Variants of an antibody Fv against a Roadblock/LAMTOR2 domain-containing protein

The target is a Roadblock/LAMTOR2 domain-containing protein from Panagrolaimidae: MGVGIHQALRRILHMNQDIHSILITDKDGVPVVTAGEAVRNIATLTSSYATALDQSSKLNLGTPKFWTFTYDAQQMVVFARPPFVVYIMAAPKANNGALCSLLDSHLKPILDECESIHRQVVGEVSV

Starting Fv, with heavy (HC) and light (LC) chains each numbered sequentially: VH: QITLKESGPTLVKPTQTLTLTCTFSGFSLRRAVIEVSWIRQPPGKALEWLASIYGFGLEEYNPSLKSRLTVTKDTSKNQVVLTMTNMDPVDTATYYCARSSDNGFDYWGQGTLVTVSS VL: DIQMTQSPSSLSTSVGDRVTITCRASQDIGKYLAWYQQKPGKAPKLLIYDADKLQSGVASRFSGSGSGTDFTFTISSLQPEDVATYFCQQNETYSLTFGQGTKLEIK

Co-folded model of the target and the binder:
């Protein structure tokens, strides 16, 4: 996928031992890049988020900043940063505030790089 | 053309603080995914990683030396600065700065020999 | 820290011979291993990254293989300009660590 993006994501994972994986998808739920433990059931995950986003839009609250899902075996934080969606899977004990702030502290510049590379790939395909 | 160059003193007395500057061109730390690192090599010995800094802001240090090291960047000047305190003769080495973006240091400066002696 | 152990520490062989250098990591590093060439008075040069991927501009006689803890670097046919010290380096996790080097000479 993108040169350097995977290395940078691996470093972010190693900053916090409680983060299991980071998944970045496009707007349609297609994986762009992933780091860490393999994410199973990506289609179920992305469709669940898409449904929640669609239903929440009916509340006229504006664009959500992030969503947090807490389960017995893990927690997950989801950010929308068009054209991408970012999923962070972490241990249930992980510091939720640290996970929620990760986008603005480290991931946003990496997402900007993803967008640049994604635009180049689309250009090459379109002839 | 990507280039890096180390600058700073070549002779330092024990206990003094070493400040080295890496000046680079052909790339920028505005690119979040670019890593610039300091690596040293004592004469005839293995390379030793000292510190790294990313465009996205991550800073990492060799844990055996962490209390003595500081790395900073000035993105507008295309510079990365290493500060190492309390120098000792065992710190005599060639100091390199190097770039990585895809799991390897693909560009290195020429290196600068720093001798720690009275 | 992940210890990187190279073998042999030195090697003397003939032009045209196949050269093999091994590198062992003290723990699983996946494929996150690089190989460098260093000539006296010069900075290291990246040859191989991700265990088996050839860096741009590097001659095709150089190759690498392995994953996990055991890695191999090969020069298929030694050339006179290949006289150098060769290092492995893991970049799975910080602290980034280097092998002690293998000095390659021509008899």
């Amino acid at each position: 996928m993108g040169v350097g993006i995977h290395q940078a994501l691996r470093r972010i994972l190693h900053m916090n031992q409680d983060i299991h994986s980071i998944l970045i998808t496009d707007k349609d739920g297609v994986p762009v890049v992933t780091a860490g433990e393999a994410v199973r059931n990506i289609a179920t995950l992305t469709s669940s988020y898409a449904t929640a986003l669609d239903q929440s839009s009916k509340l006229n609250l504006g664009t959500p900043k992030f969503w947090t899902f807490t389960y017995d075996a893990q927690q997950m934080v989801v950010f929308a940063r068009p054209p991408f969606v970012v999923y962070i899977m972490a241990a249930p004990k992980a510091n939720n505030g640290a996970l929620c702030s990760l986008l603005d502290s480290h991931l946003k510049p990496i997402l900007d790089e993803c967008e640049s590379i994604h635009r180049q790939v689309v250009g090459e395909v379109s002839v | 053309q990507i280039t890096l160059k180390e600058s700073g003193p070549t002779l330092v007395k024990p206990t003094q603080t070493l400040t080295l500057t890496c000046t680079f061109s052909g790339f920028s730390l505005r690119r979040a995914v670019i890593e610039v690192s300091w690596i040293r090599q004592p004469p005839g010995k293995a390379l030793e990683w000292l510190a790294s800094i990313y465009g996205f802001g991550l800073e990492e240090y060799n844990p055996s030396l962490k209390s003595r090291l500081t790395v900073t960047k000035d993105t507008s000047k295309n510079q990365v600065v290493l500060t190492m305190t309390n120098m000792d003769p065992v710190d005599t080495a060639t100091y390199y700065c190097a770039r990585s973006s895809d799991n390897g240091f693909d560009y290195w400066g020429q290196g600068t020999l720093v001798t720690v002696s009275s | 820290d992940i210890q990187m152990t190279q073998s042999p520490s030195s090697l003397s062989t003939s032009v045209g011979d196949r050269v093999t250098i091994t590198c062992r990591a003290s723990q699983d590093i996946g494929k996150y291993l690089a190989w460098y060439q260093q000539k006296p008075g010069k900075a290291p040069k990246l040859l191989i990254y991700d265990a088996d991927k050839l860096q741009s501009g590097v001659a095709s006689r150089f190759s690498g293989s392995g994953s996990g803890t055991d890695f191999t670097f090969t020069i298929s046919s030694l050339q006179p300009e290949d006289v150098a010290t060769y290092f492995c380096q893991q970049n799975e996790t910080y602290s980034l660590t280097f092998g002690q080097g293998t000095k390659l000479e021509i008899k």

All structures and binding effects described here are computed predictions, not measurements.

The LC Tyr94Gln mutant is predicted to bind worse than its parent, the starting Fv. In CDR-L3, Tyr94 lies against target Arg11 and hydrogen-bonds to it, whereas glutamine rests on target His14. HC Tyr54 and Ser100 also lose their hydrogen bonds to target Gln7, so the cost may arise partly beyond the changed position. Tyrosine is kept.

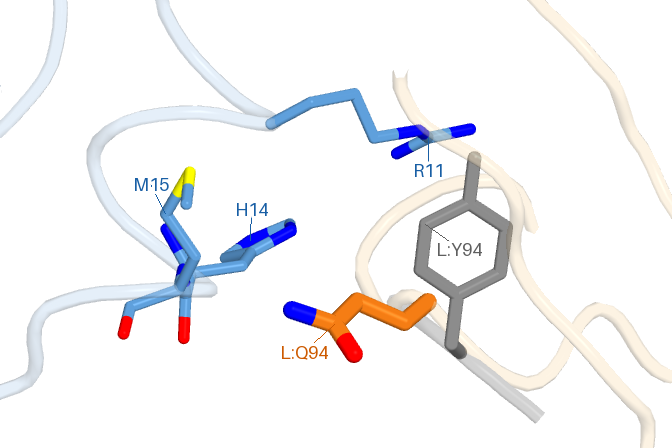
LC Tyr94Gln is shown with the old side chain in gray, the new one in orange, and target Arg11, His14 and Met15 in blue. Only one of the repeated predictions is pictured each time, with dashes for its possible hydrogen bonds; the discussion ignores those that don't recur across predictions.

Introduced into the parent, HC Ser101Val produces a predicted gain in binding. This CDR-H3 residue holds target Gly4 through a backbone-to-backbone hydrogen bond, which valine preserves while adding contact with target Val3. The pairing of small hydrophobic side chains plausibly explains the gain, together with a new hydrogen bond from HC Glu35 to target Gln7. This mutant becomes the parent.

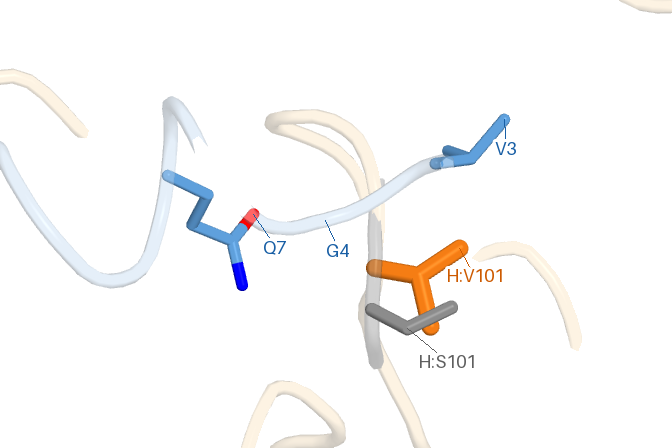
HC Ser101Val is shown with target Val3, Gly4 and Gln7.

HC Ser100Tyr/Asn103Trp is expected to make the Fv a far poorer binder than the parent. Both original CDR-H3 residues hydrogen-bond to target Gln7, Asn103 through its backbone, and Asn103 also bonds to target Arg10. The mutant cannot be placed reliably on the target. Large rings may not fit this polar site, and neither is kept.

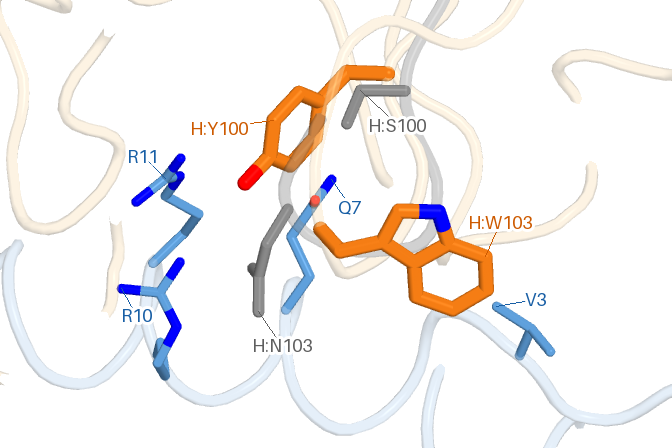
HC Ser100Tyr/Asn103Trp is overlaid on the parent's pose, with target Val3, Gln7, Arg10 and Arg11.

The next mutant carries HC Arg31His/Leu58Phe, and the computed outcome is a steep decline in binding. In CDR-H1, Arg31 forms a salt bridge with target Glu113 and a hydrogen bond to the backbone of target Val3. The shorter, largely uncharged histidine makes neither, although it hydrogen-bonds to Glu113, and HC Ala32 loses its backbone bond to that glutamate. In CDR-H2, Phe58 meets target Arg11 and Met15 as leucine does. The lost charge pair is a likely cause, but the added bulk may also matter. The parent is retained.

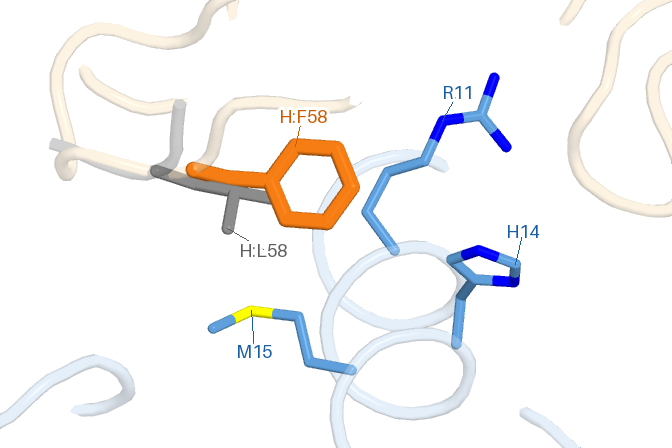
HC Leu58Phe is shown with target Arg11, His14 and Met15.

HC Val101Ser/LC Glu92Tyr yields a much looser binder in the prediction and is set aside. The first change removes the valine that touches target Val3, and the second removes the CDR-L3 carboxylate that pairs with target Arg10. No dependable model of the complex emerges. Serine at HC 101 is already disfavored alone, but the larger loss here suggests that the LC change contributes.

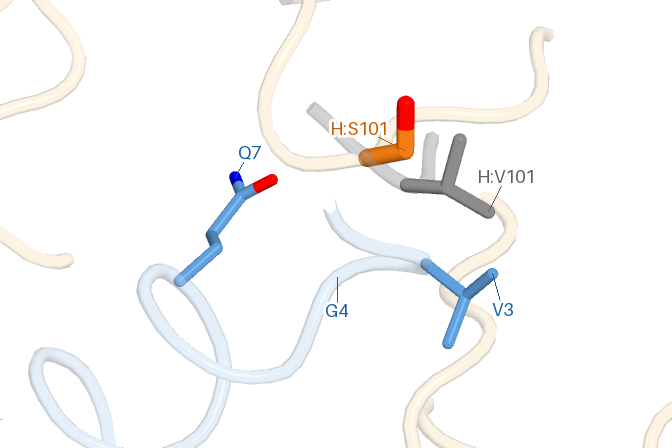
HC Val101Ser is shown with target Val3, Gly4 and Gln7.

HC Ala32Lys/Phe56Val is predicted to hinder binding. Lysine in CDR-H1 keeps alanine's contact with target Pro109 but not its backbone hydrogen bond to target Glu113. In CDR-H2, Phe56 covers a mostly hydrophobic patch of target Ala8, Ile12, His106, Pro109 and Ile110, whereas valine only grazes target Ser105. HC Tyr54 also loses its hydrogen bonds to target Gln7 and Arg11. Either change could be responsible, and both are dropped.

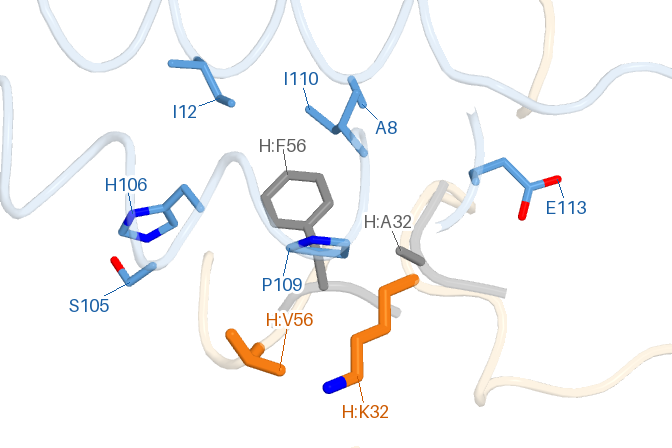
HC Ala32Lys/Phe56Val is shown with target Ala8, Ile12, Ser105, His106, Pro109, Ile110 and Glu113.

Compared with the parent, the LC Tyr94Phe/Leu96Ile mutant has about the same predicted binding. Phenylalanine lacks the tyrosine hydroxyl and trades the contacts with target Arg11 for packing against target His14, while either residue at LC 96 only brushes Arg11. A new salt bridge between HC Glu35 and Arg11 may compensate. The tyrosine hydrogen bond thus appears dispensable here, but the parent stays unchanged.

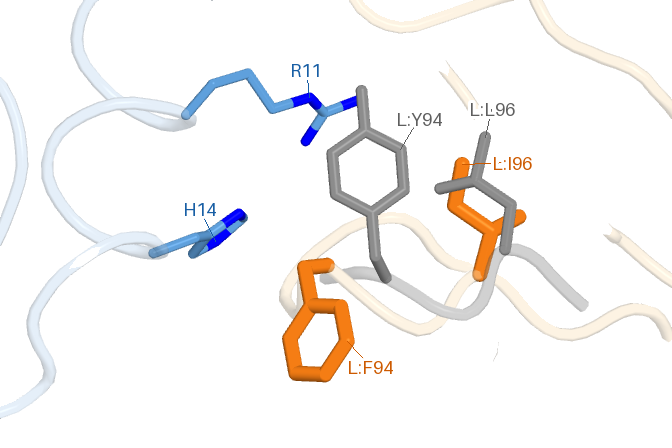
LC Tyr94Phe/Leu96Ile is shown with target Arg11 and His14.

Introducing HC Arg31Tyr/LC Asn91Trp produces a large loss in computed binding. In the parent, HC Arg31 pairs with target Glu113, and LC Asn91 in CDR-L3 uses its backbone to bond to target Arg10 and Arg11. Tyrosine cannot supply the charge, and tryptophan may displace the loop, although the mutant's binding mode is too uncertain to confirm either explanation. Neither change is carried forward.

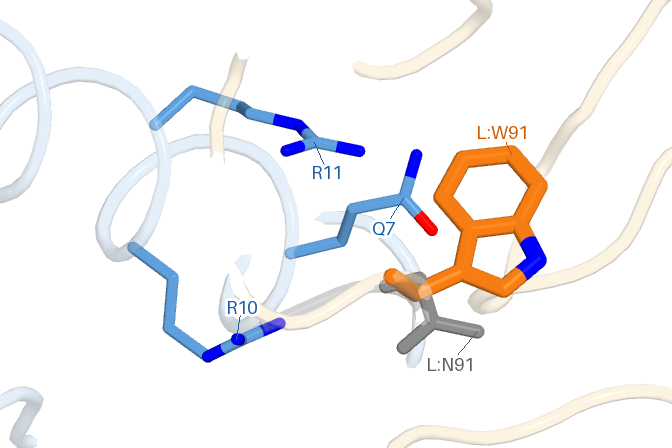
LC Asn91Trp is shown with target Gln7, Arg10 and Arg11.

In modelled binding, HC Phe56Asn/Glu60Leu makes the Fv superior to the parent. Asn56 gives up most of the ring's packing but still touches target Pro109 and adds a hydrogen bond to the backbone of target His106. Further along CDR-H2, Glu60 scarcely reaches target Met15, whereas leucine lies against both Met15 and Arg11, whose long side chains offer nonpolar surface. HC Leu58 also gains contact with His106. Neither change is tested alone, but together they show that a ring at HC 56 is not essential. This mutant becomes the parent.

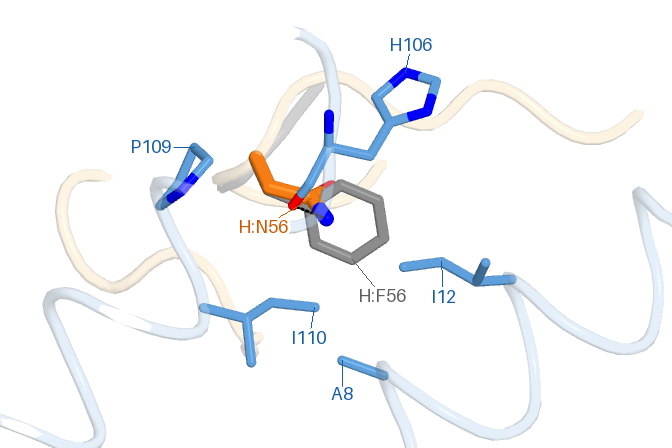
HC Phe56Asn is shown with target Ala8, Ile12, His106, Pro109 and Ile110.

With HC Gly57Asp/Leu58Ile in CDR-H2, the predicted outcome is a sharp fall in binding. Aspartate, like glycine, hardly meets target His106. Isoleucine retains leucine's contacts with target Arg11, Met15 and His106 but loses Ile12, and LC Tyr94 parts from Met15. These modest differences do not explain so large an effect, though the loop may need glycine's backbone freedom. The parent is retained.

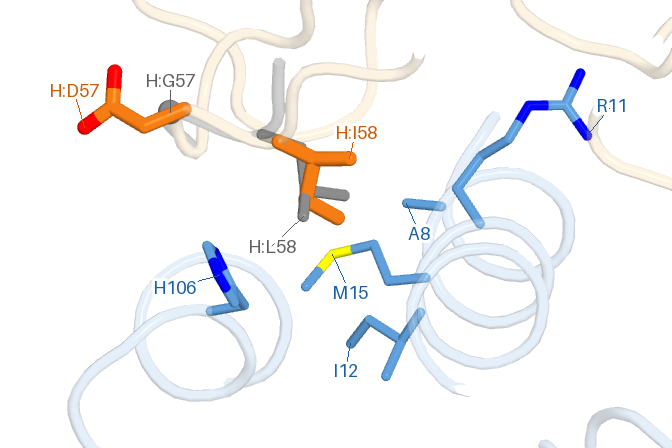
HC Gly57Asp/Leu58Ile is shown with target Ala8, Arg11, Ile12, Met15 and His106.

HC Gly57Asn/Leu60Trp, applied to the same parent, is expected to yield a looser binder. Asn57 finds no stable partner, and Trp60 rests on target His14 and Met15 instead of Arg11 and Met15. Hydrogen bonds around target Arg10 and Arg11 rearrange, and HC Asp102 loses a backbone bond to target Gln7. A preference for glycine would again fit, as would a cost from the bulky indole. Both changes are discarded.

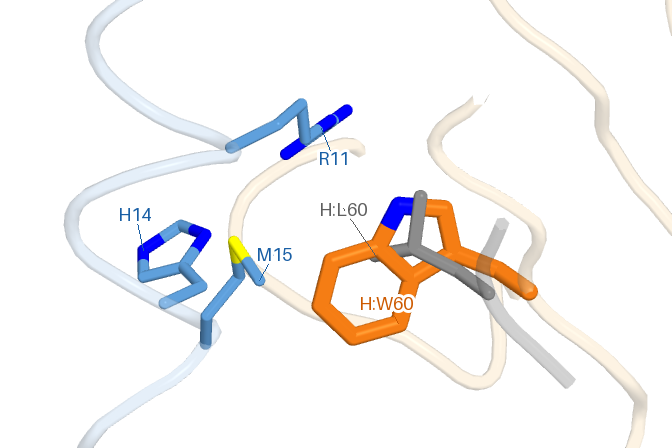
HC Leu60Trp is shown with target Arg11, His14 and Met15.

HC Asn103Tyr/LC Tyr32Leu severely hinders predicted binding and is not kept. HC Asn103 normally hydrogen-bonds to target Gln7 and Arg10, while LC Tyr32 in CDR-L1 lies against target His6 and Arg10. Altering both a polar partner and an aromatic neighbor of Arg10 may be the cause, but there is no trustworthy mutant complex to inspect.

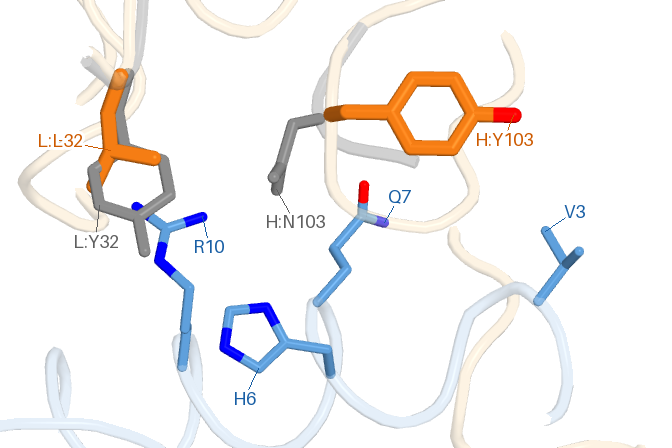
HC Asn103Tyr/LC Tyr32Leu is overlaid on the parent's pose, with target Val3, His6, Gln7 and Arg10.

The HC Ala32Val/Val33Ile mutant is computed to bind far worse than the parent. In CDR-H1, Ala32 touches target Pro109 and bonds through its backbone to target Glu113, while Val33 sits among target Gly4, Ile5, Ala8 and Glu113. The mutant's placement is unresolved, but this close-fitting stretch may lack room to enlarge both side chains. The smaller residues stay.

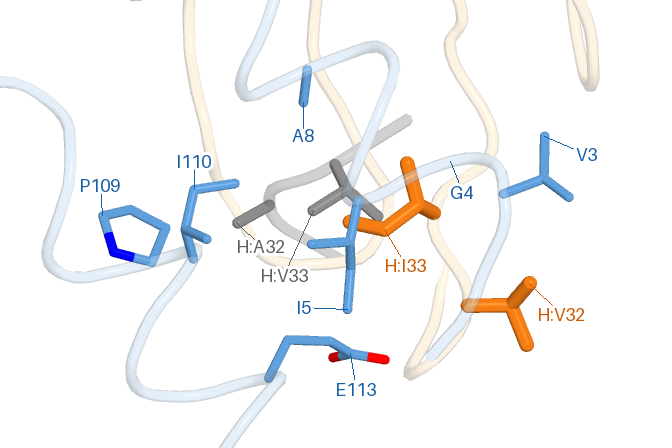
HC Ala32Val/Val33Ile is shown with target Val3, Gly4, Ile5, Ala8, Pro109, Ile110 and Glu113.

Introduced into the parent, HC Asn56Gln/LC Tyr94Asn produces a gain in predicted binding. HC Gln56 stays on target Pro109 without the hydrogen bond to target His106. In this parent, LC Tyr94 bonds through its own backbone to target Arg11 and touches target His14 and Met15; asparagine instead bonds to the backbone of Arg11 and lies against Arg11 and His14. HC Tyr54 and LC Asn91 regain hydrogen bonds to Arg11, and LC Glu92 regains its backbone bond to target Arg10. This polar network may outweigh the packing lost between HC Leu58 and His106 and between HC Leu60 and Met15. Neither change can be credited alone, and both are kept.

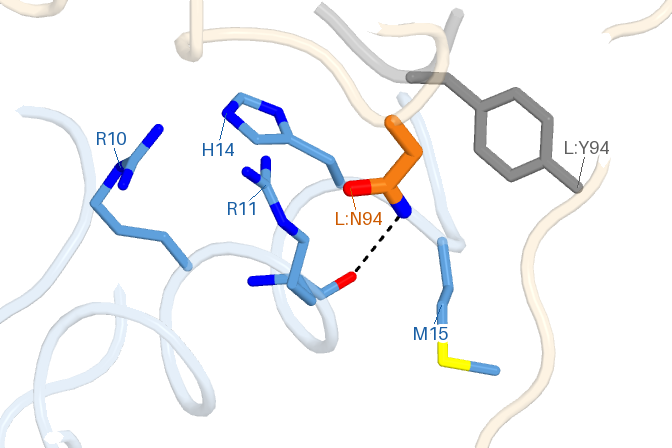
LC Tyr94Asn is shown with target Arg10, Arg11, His14 and Met15.

The best design overall carries HC Phe56Gln/Glu60Leu/Ser101Val and LC Tyr94Asn. Its interface is modelled with confidence, and it is predicted to bind far better than the starting Fv.

Final sequence: VH: QITLKESGPTLVKPTQTLTLTCTFSGFSLRRAVIEVSWIRQPPGKALEWLASIYGQGLELYNPSLKSRLTVTKDTSKNQVVLTMTNMDPVDTATYYCARSVDNGFDYWGQGTLVTVSS VL: DIQMTQSPSSLSTSVGDRVTITCRASQDIGKYLAWYQQKPGKAPKLLIYDADKLQSGVASRFSGSGSGTDFTFTISSLQPEDVATYFCQQNETNSLTFGQGTKLEIK

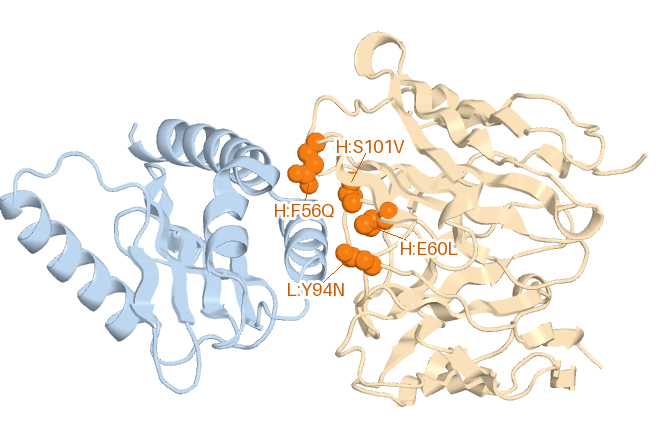
The final complex shows the target in pale blue, the Fv in pale orange, and side chains that differ from the start as orange spheres.

The predictions favor a binder that surrounds target Gln7, Arg10 and Arg11 with hydrogen-bonding partners: compact polar residues at HC 100, HC 103 and LC 91, supported by HC Glu35 and Tyr54. Charge pairs flank this network, with HC Arg31 facing target Glu113 and LC Glu92 facing Arg10, which also meets the ring of LC Tyr32. Modest aliphatic side chains supply packing: HC Ala32 at target Pro109, HC Val33 at target Gly4, Ile5 and Ala8, leucines at HC 58 and 60 near target Met15 and Arg11, and HC Val101 at target Val3, the only gain isolated by a single change. Amides suit HC 56 and LC 94 in the favored combinations, although glutamine alone at LC 94 is disfavored. On the less direct evidence of paired changes, the predictions argue against large aromatics at the compact polar positions, removing either charge pair, enlarging HC 32 and 33, or replacing HC Gly57 or Leu58.